# Shaping a minibinder against an autophagy-related protein

An arginine on a strand of the target, an autophagy-related protein, gives this site its character: it hydrogen bonds to the backbone of a 68-residue minibinder where the binder's first helix gives way to a loop. All structures here are computed, and the effects on binding are estimates drawn from them that no experiment has tested.

Target sequence: MAKSSFKQEHDLEKRRAEASRIREKYTDRIPVIVEKAERSDIPNIDKKKYLVPADLTVGQFVYVIRKRIKLSAEKAIFIFVDNVLPPTGAIMSSIYDEKKDEDGFLYVTYSGENTFGDLNLV

Starting binder sequence: GSEEEARERLIDAILEGLQDEEADPTKIIVIVALLNGGPDEEIEEKLEEASPESREEVRRLIEEYRRQ

Backbone model:
Amino acid sequence: MAKSSFKQEHDLEKRRAEASRIREKYTDRIPVIVEKAERSDIPNIDKKKYLVPADLTVGQFVYVIRKRIKLSAEKAIFIFVDNVLPPTGAIMSSIYDEKKDEDGFLYVTYSGENTFGDLNLV
Amino acid sequence: GSEEEARERLIDAILEGLQDEEADPTKIIVIVALLNGGPDEEIEEKLEEASPESREEVRRLIEEYRRQ
């Protein structure tokens, strides 16, 4: 199973430095990495790094991701943090404080299925 | 402009703001609330927290969107 491609492309020291720079300079933004769950049929996202307003809700963030990947309104999308589906009413900064990675980024995975990590074995 | 074009401009503003560290994050919050049908009073309260430039820009976007 591939892990985060962002982590594979950027070493820990660079990721940590970037997240720290953002958090120190912009206290009302949180640095988030958004990646597609492997083998999900949902469209890929072309940009992974987002500076999310601290008081944006999970549901509002999902709405934005739908628009970025141009997902049609009838198709489902779910986001996961640490393999868990966060409540849609939760505040992104609260999720960040609890679940941020050691590098200071919050890693979010999106999928067309509400079960994280599942491979669609054919 | 049609309603679709006004909506697309709002979506573009959100997406640009999420990748621009210089963007006013309150602008993003207000635009998302507007698109999700949030109460006008809450939208106005949030808008007052934005920078003067952001407030004027967002008010024009809101007016354009609501005329559709």
């Amino acid at each position: 199973m591939a892990k985060s491609s962002f982590k594979q492309e950027h070493d820990l020291e660079k990721r940590r430095a970037e997240a720290s720079r953002i958090r120190e300079k912009y206290t009302d933004r949180i640095p988030v990495i958004v990646e597609k769950a492997e083998r999900s049929d949902i469209p890929n996202i072309d940009k992974k790094k987002y500076l999310v307003p601290a008081d944006l809700t999970v549901g509002q963030f999902v709405y934005v991701i739908r628009k970025r990947i141009k997902l049609s309104a009838e198709k489902a999308i779910f986001i996961f943090v640490d393999n868990v589906l966060p409540p849609t009413g939760a505040i992104m900064s609260s999720i960040y404080d609890e679940k941020k990675d050691e590098d200071g980024f919050l890693y979010v995975t999106y999928s067309g299925e509400n079960t994280f990590g599942d491979l669609n074995l054919v | 402009g049609s309603e679709e074009e006004a909506r697309e401009r709002l979506i573009d503003a959100i997406l640009e703001g999420l990748q621009d560290e210089e963007a006013d994050p309150t602008k993003i919050i207000v635009i998302v609330a507007l698109l999700n049908g949030g109460p006008d009073e809450e939208i106005e309260e949030k808008l007052e927290e934005a920078s003067p430039e952001s407030r004027e820009e967002v008010r024009r976007l809101i007016e354009e969107y609501r005329r559709q």

The arginine is target R29, and it holds the backbone of binder G17, D20 and A23. The binder's first helix lies against target Y50, V64, K67 and R68, while its second covers target P53, Q60 and Y63. Each trial makes substitutions in the parent, the best binder so far, and is judged against it.

## The first helix and the start of the second

Trial 1 makes L18Y. This first-helix leucine rests against target Y50 and V64, and its backbone hydrogen bonds to that of target L51. The substitution is predicted to destabilize the complex severely. The variant cannot be placed reliably on the target, so its contacts are unknown. A rigid ring with a polar tip may fit poorly in a space that suits an aliphatic chain.

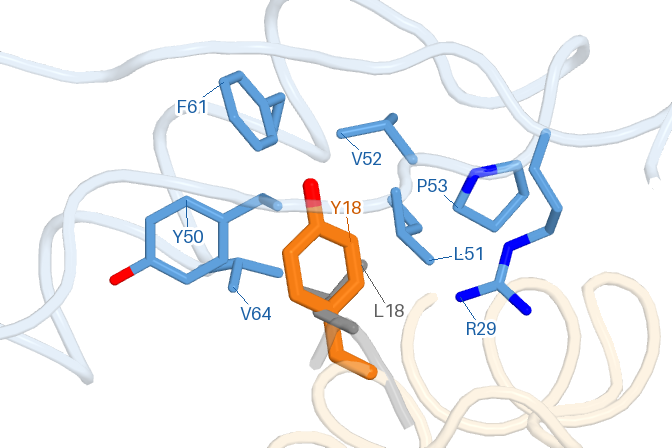
L18Y laid onto the parent's pose, with the old side chain in gray, the new one in orange and target residues, including Y50, L51 and V64, in blue. Throughout, dashed lines are the polar contacts of just the one model drawn; a bond that most other predictions lack is treated as absent in the text.

Trial 2 makes A13I, at a first-helix position with no lasting target contact. Predicted affinity rises, and I13 is carried forward. The isoleucine also stays off the target, but binder Q19 gains a hydrogen bond to the backbone of target K49 and binder E21 meets target L51, while binder I29 leaves target L56. The benefit may be indirect, perhaps through packing within the binder.

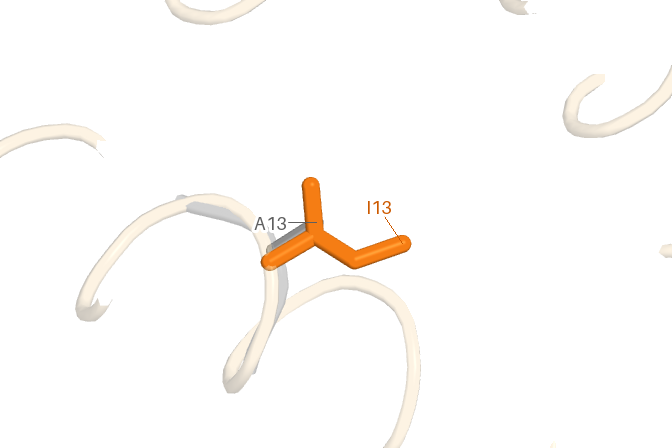
A13I, with no target residue near enough to draw.

Trial 3 makes P25S at the start of the second helix, where proline lies against target D28, R29 and P53. The modelled interaction gets stronger, and S25 joins the parent. Serine stays in contact with target D28 and P53 and adds hydrogen bonds to target D28 and R29. A small polar residue probably suits this charged edge because it can donate hydrogen bonds, which proline cannot.

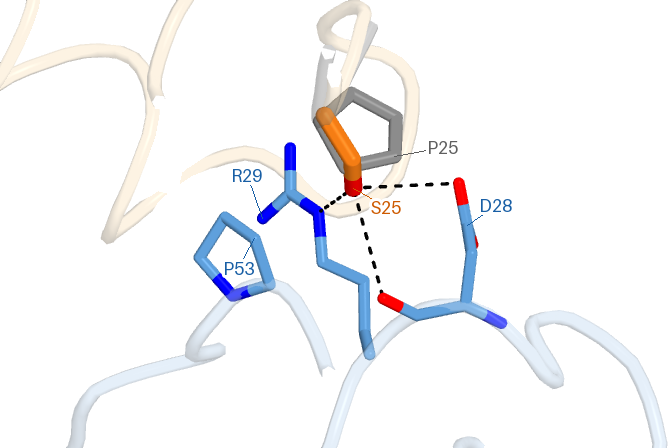
P25S beside target D28, R29 and P53.

## The connecting loop and the surrounding helices

Trial 4 makes E22M in the loop, replacing a glutamate that leans on target Y26 and hydrogen bonds to it. Predicted affinity falls sharply, and no dependable pose emerges. Methionine is a poor hydrogen bond acceptor, so a lost polar link to the tyrosine is a plausible cause.

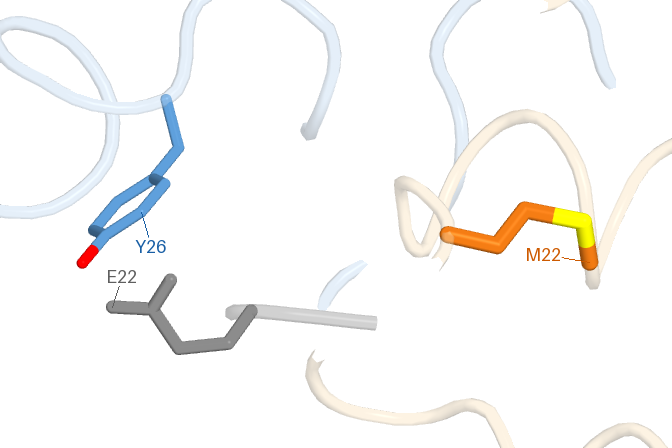
E22M laid onto the parent's pose, next to target Y26.

Trial 5 makes E21Y. This loop glutamate forms a salt bridge with target R21 and touches target I22, Y26 and L51. The predicted effect is strongly negative. Tyrosine keeps the packing and hydrogen bonds to target E18, but the salt bridge is gone. A neutral ring apparently cannot replace a negative charge beside the arginine.

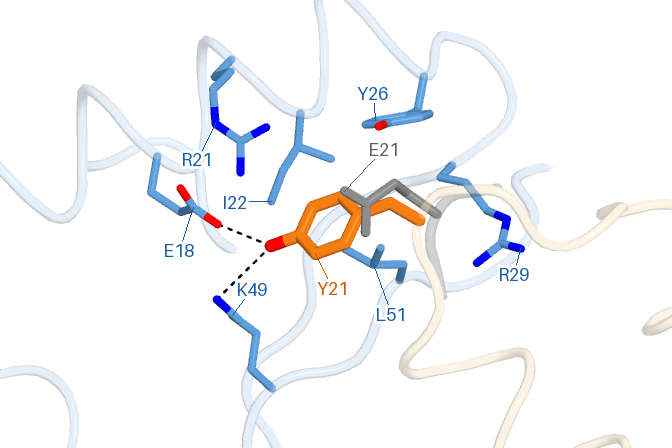
E21Y among target residues including E18, R21, I22, Y26 and L51.

Trial 6 makes I62V in the fourth helix, where isoleucine has no regular contact with the target. Predicted affinity is essentially unchanged, and the parent stays. Valine is likewise out of contact, and a lost contact between binder V32 and target V64 has no evident cost.

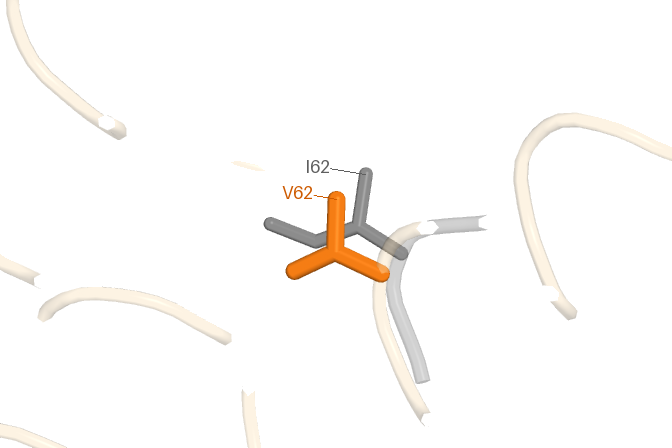
I62V, with no target residue within drawing range.

Trial 7 makes I28V, shortening a second-helix residue that sits on target P53. The modelled interaction gets much weaker. Valine still reaches the proline, but binder L18 loses target V64, binder E21 loses target I22, and binder Q19 loses its hydrogen bond to target K49. The longer side chain may act as a spacer that keeps the neighbouring helix and loop properly seated.

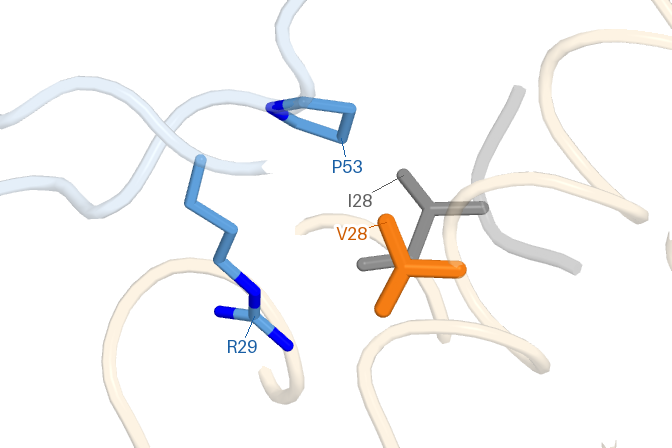
I28V beside target R29 and P53.

Trial 8 makes D20L in the loop, where aspartate engages target R29 through its backbone. The substitution is predicted to destabilize the complex greatly. Leucine retains that bond, so the local contact does not explain the result. Elsewhere, binder Q19 loses its bond to target K49 and binder S25 its packing against target D28. Aspartate often supports turns, and it may help shape this one.

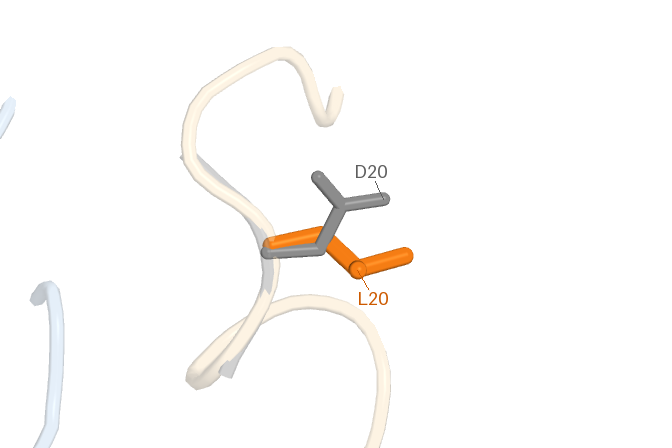
D20L, with no target residue close enough to appear.

## The basic patch and the second helix

Trial 9 combines Q19E, I28L and P39S. Binder Q19, on the first helix, touches target K47 and bonds to the backbone of target K49; binder I28 rests on target P53; and binder P39 lies in a loop without steady target contact. Predicted affinity falls steeply. Binder E19 forms a salt bridge with target R68 and binder L28 keeps the proline contact, but the pose shifts: binder I11 moves from target K67 to Y63, and binder I14 leaves target V64. Removing a proline may loosen the binder, although this trial cannot single out a cause.

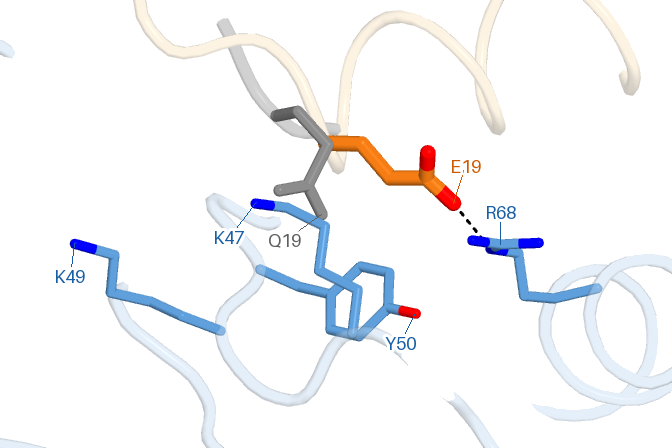
Q19E in trial 9, with target K47, K49, Y50 and R68.

Trial 10 combines Q19E and I28L with N36M, replacing a second-helix asparagine that touches target Y63. The predicted effect is positive, and all three substitutions enter the parent. Binder E19 again pairs with target R68, binder L28 stays on target P53, and binder M36 lies across target Q60 and Y63. An acid suits the basic patch, and methionine can spread over an aromatic ring, but neither can be credited alone. The contrast with trial 9 suggests that P39S harms, N36M helps, or both.

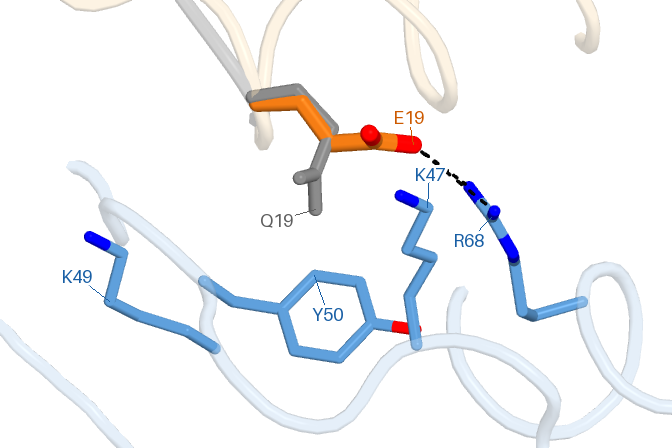
Q19E in trial 10, with target K47, K49, Y50 and R68.

## The hydrophobic centre and the outer helices

Trial 11 combines L18M, K27A and E63R. Binder L18 now touches target Y50, P53 and V64, whereas binder K27 and E63, in the second and fourth helices, have no persistent target partners. The modelled interaction is about as strong as before, so none is kept. Methionine preserves the backbone bond to target L51 and the contacts with target P53 and V64, though not Y50. The other two positions remain out of contact, which may explain their tolerance.

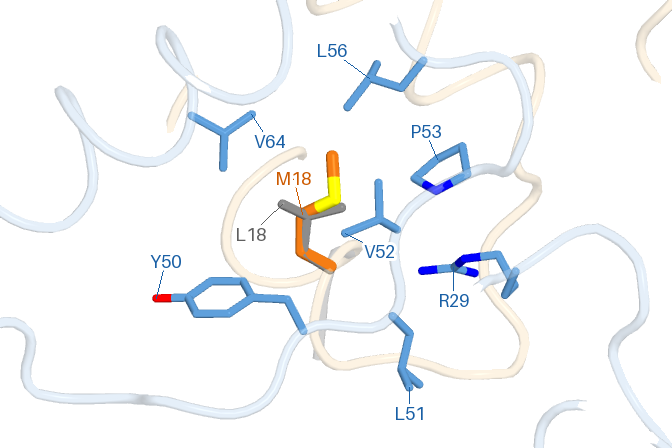
L18M in trial 11, among target residues including Y50, L51, P53 and V64.

Trial 12 makes L18M alone, replacing the same leucine. The predicted effect is neutral, and leucine stays. Methionine reproduces the packing against target Y50, P53 and V64 and the backbone bond to target L51. Taken with trial 1, this suggests that a flexible aliphatic chain can adapt to the space where tyrosine cannot.

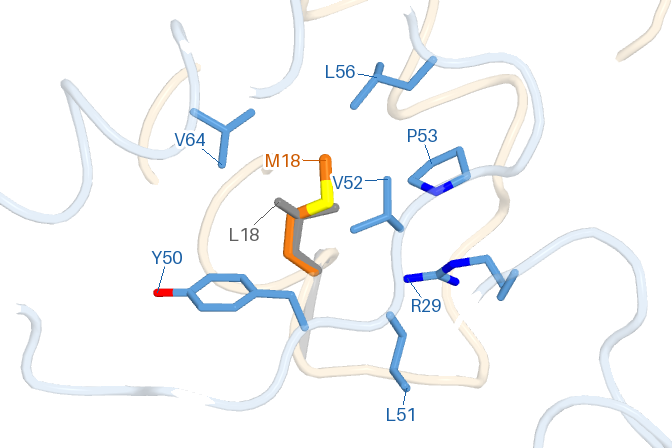
L18M alone, among target residues including Y50, L51, P53 and V64.

Trial 13 makes E45R, reversing a third-helix charge that has no steady partner on the target. Predicted affinity hardly moves, and the parent is retained. Arginine finds no partner either, so charge here seems to matter little.

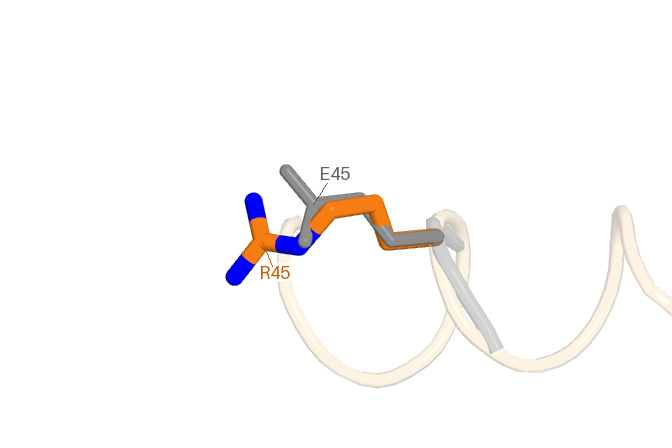
E45R, with no target residue near enough to show.

Trial 14 combines L18M, K46E and S51R. Binder L18 occupies its hydrophobic site, binder K46 in the third helix forms a salt bridge with target D55, and binder S51 sits in a loop off the interface. The modelled interaction gets far weaker. Binder M18 keeps only target Y50, and neither binder E46 nor R51 engages the target. Because L18M alone is neutral, the charge reversal facing target D55 is the likeliest cause, although S51R or the combination may contribute.

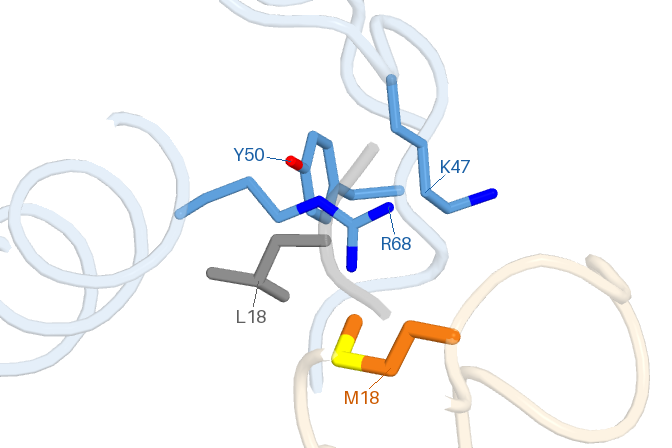
L18M with the parent laid onto the new pose, near target K47, Y50 and R68.

## The aromatic flank and the loop

Trial 15 makes M36G, removing the side chain that spans target Q60 and Y63. Predicted affinity falls by a wide margin. Glycine maintains no contact with the target. The lost packing probably matters, and glycine's flexibility may also fray the second helix.

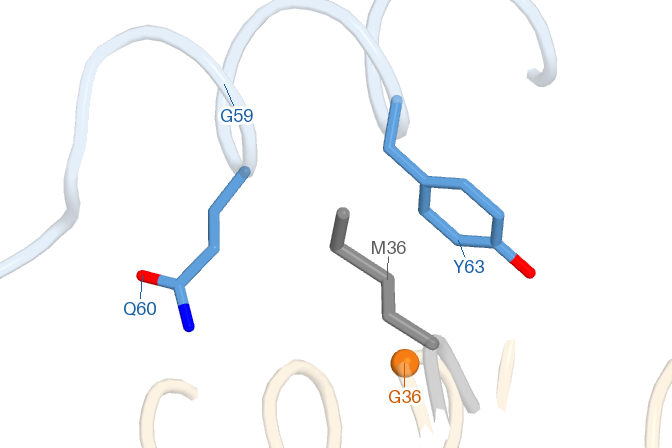
M36G beside target G59, Q60 and Y63.

Trial 16 makes D20W at the loop aspartate whose backbone bonds to target R29. The substitution is predicted to destabilize the complex markedly. Tryptophan only grazes target L51, the backbone bond disappears, and binder E22 loses its hydrogen bond to target Y26. Both hydrophobic replacements at this position fare badly, supporting the inference that aspartate maintains the loop's shape.

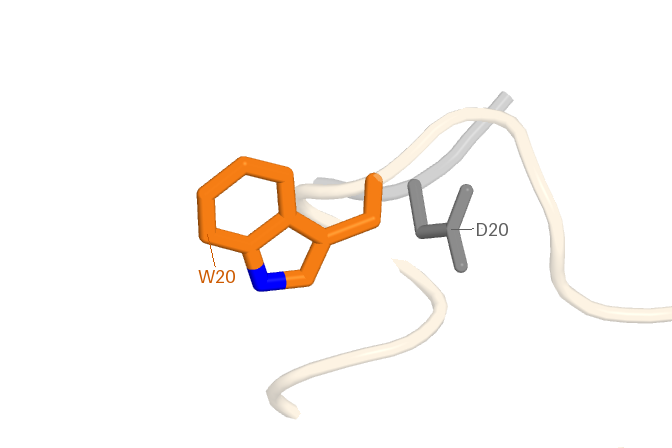
D20W, with no target residue close enough to include.

## The whole interface

The best design is that of trial 10, which carries A13I, Q19E, P25S, I28L and N36M. Its interface is modelled with confidence, and its predicted affinity is far above that of the starting binder.

Final binder sequence: GSEEEARERLIDIILEGLEDEEADSTKLIVIVALLMGGPDEEIEEKLEEASPESREEVRRLIEEYRRQ

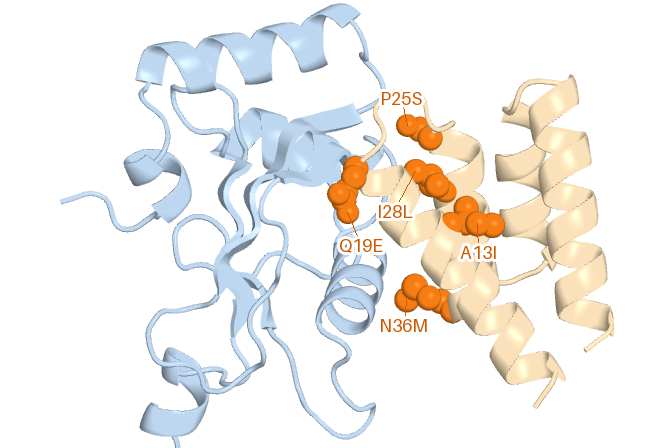
The final complex, with the target in pale blue, the binder in pale orange and side chains that differ from the start as orange spheres.

The predictions favor an aliphatic centre surrounded by matched polar contacts. At the centre, binder position 18 takes leucine or methionine against target Y50, P53 and V64, with its backbone bonded to target L51. Binder position 28 takes isoleucine or leucine over target P53, and methionine at binder position 36 covers target Q60 and Y63. Isoleucine at binder position 13 appears to help indirectly.

Around this centre, the predictions favor an acidic binder loop that offers its backbone to target R29, with D20 probably setting its shape, E21 facing target R21 and E22 facing target Y26. Serine at binder position 25 suits target D28. Binder E19 and K46 complement target R68 and D55, although neither salt bridge is tested in isolation. The changes to avoid are tyrosine at binder position 18, hydrophobic or aromatic replacements for the loop acids, valine at 28, glycine at 36 and, less certainly, an acid at 46 or loss of the proline at 39.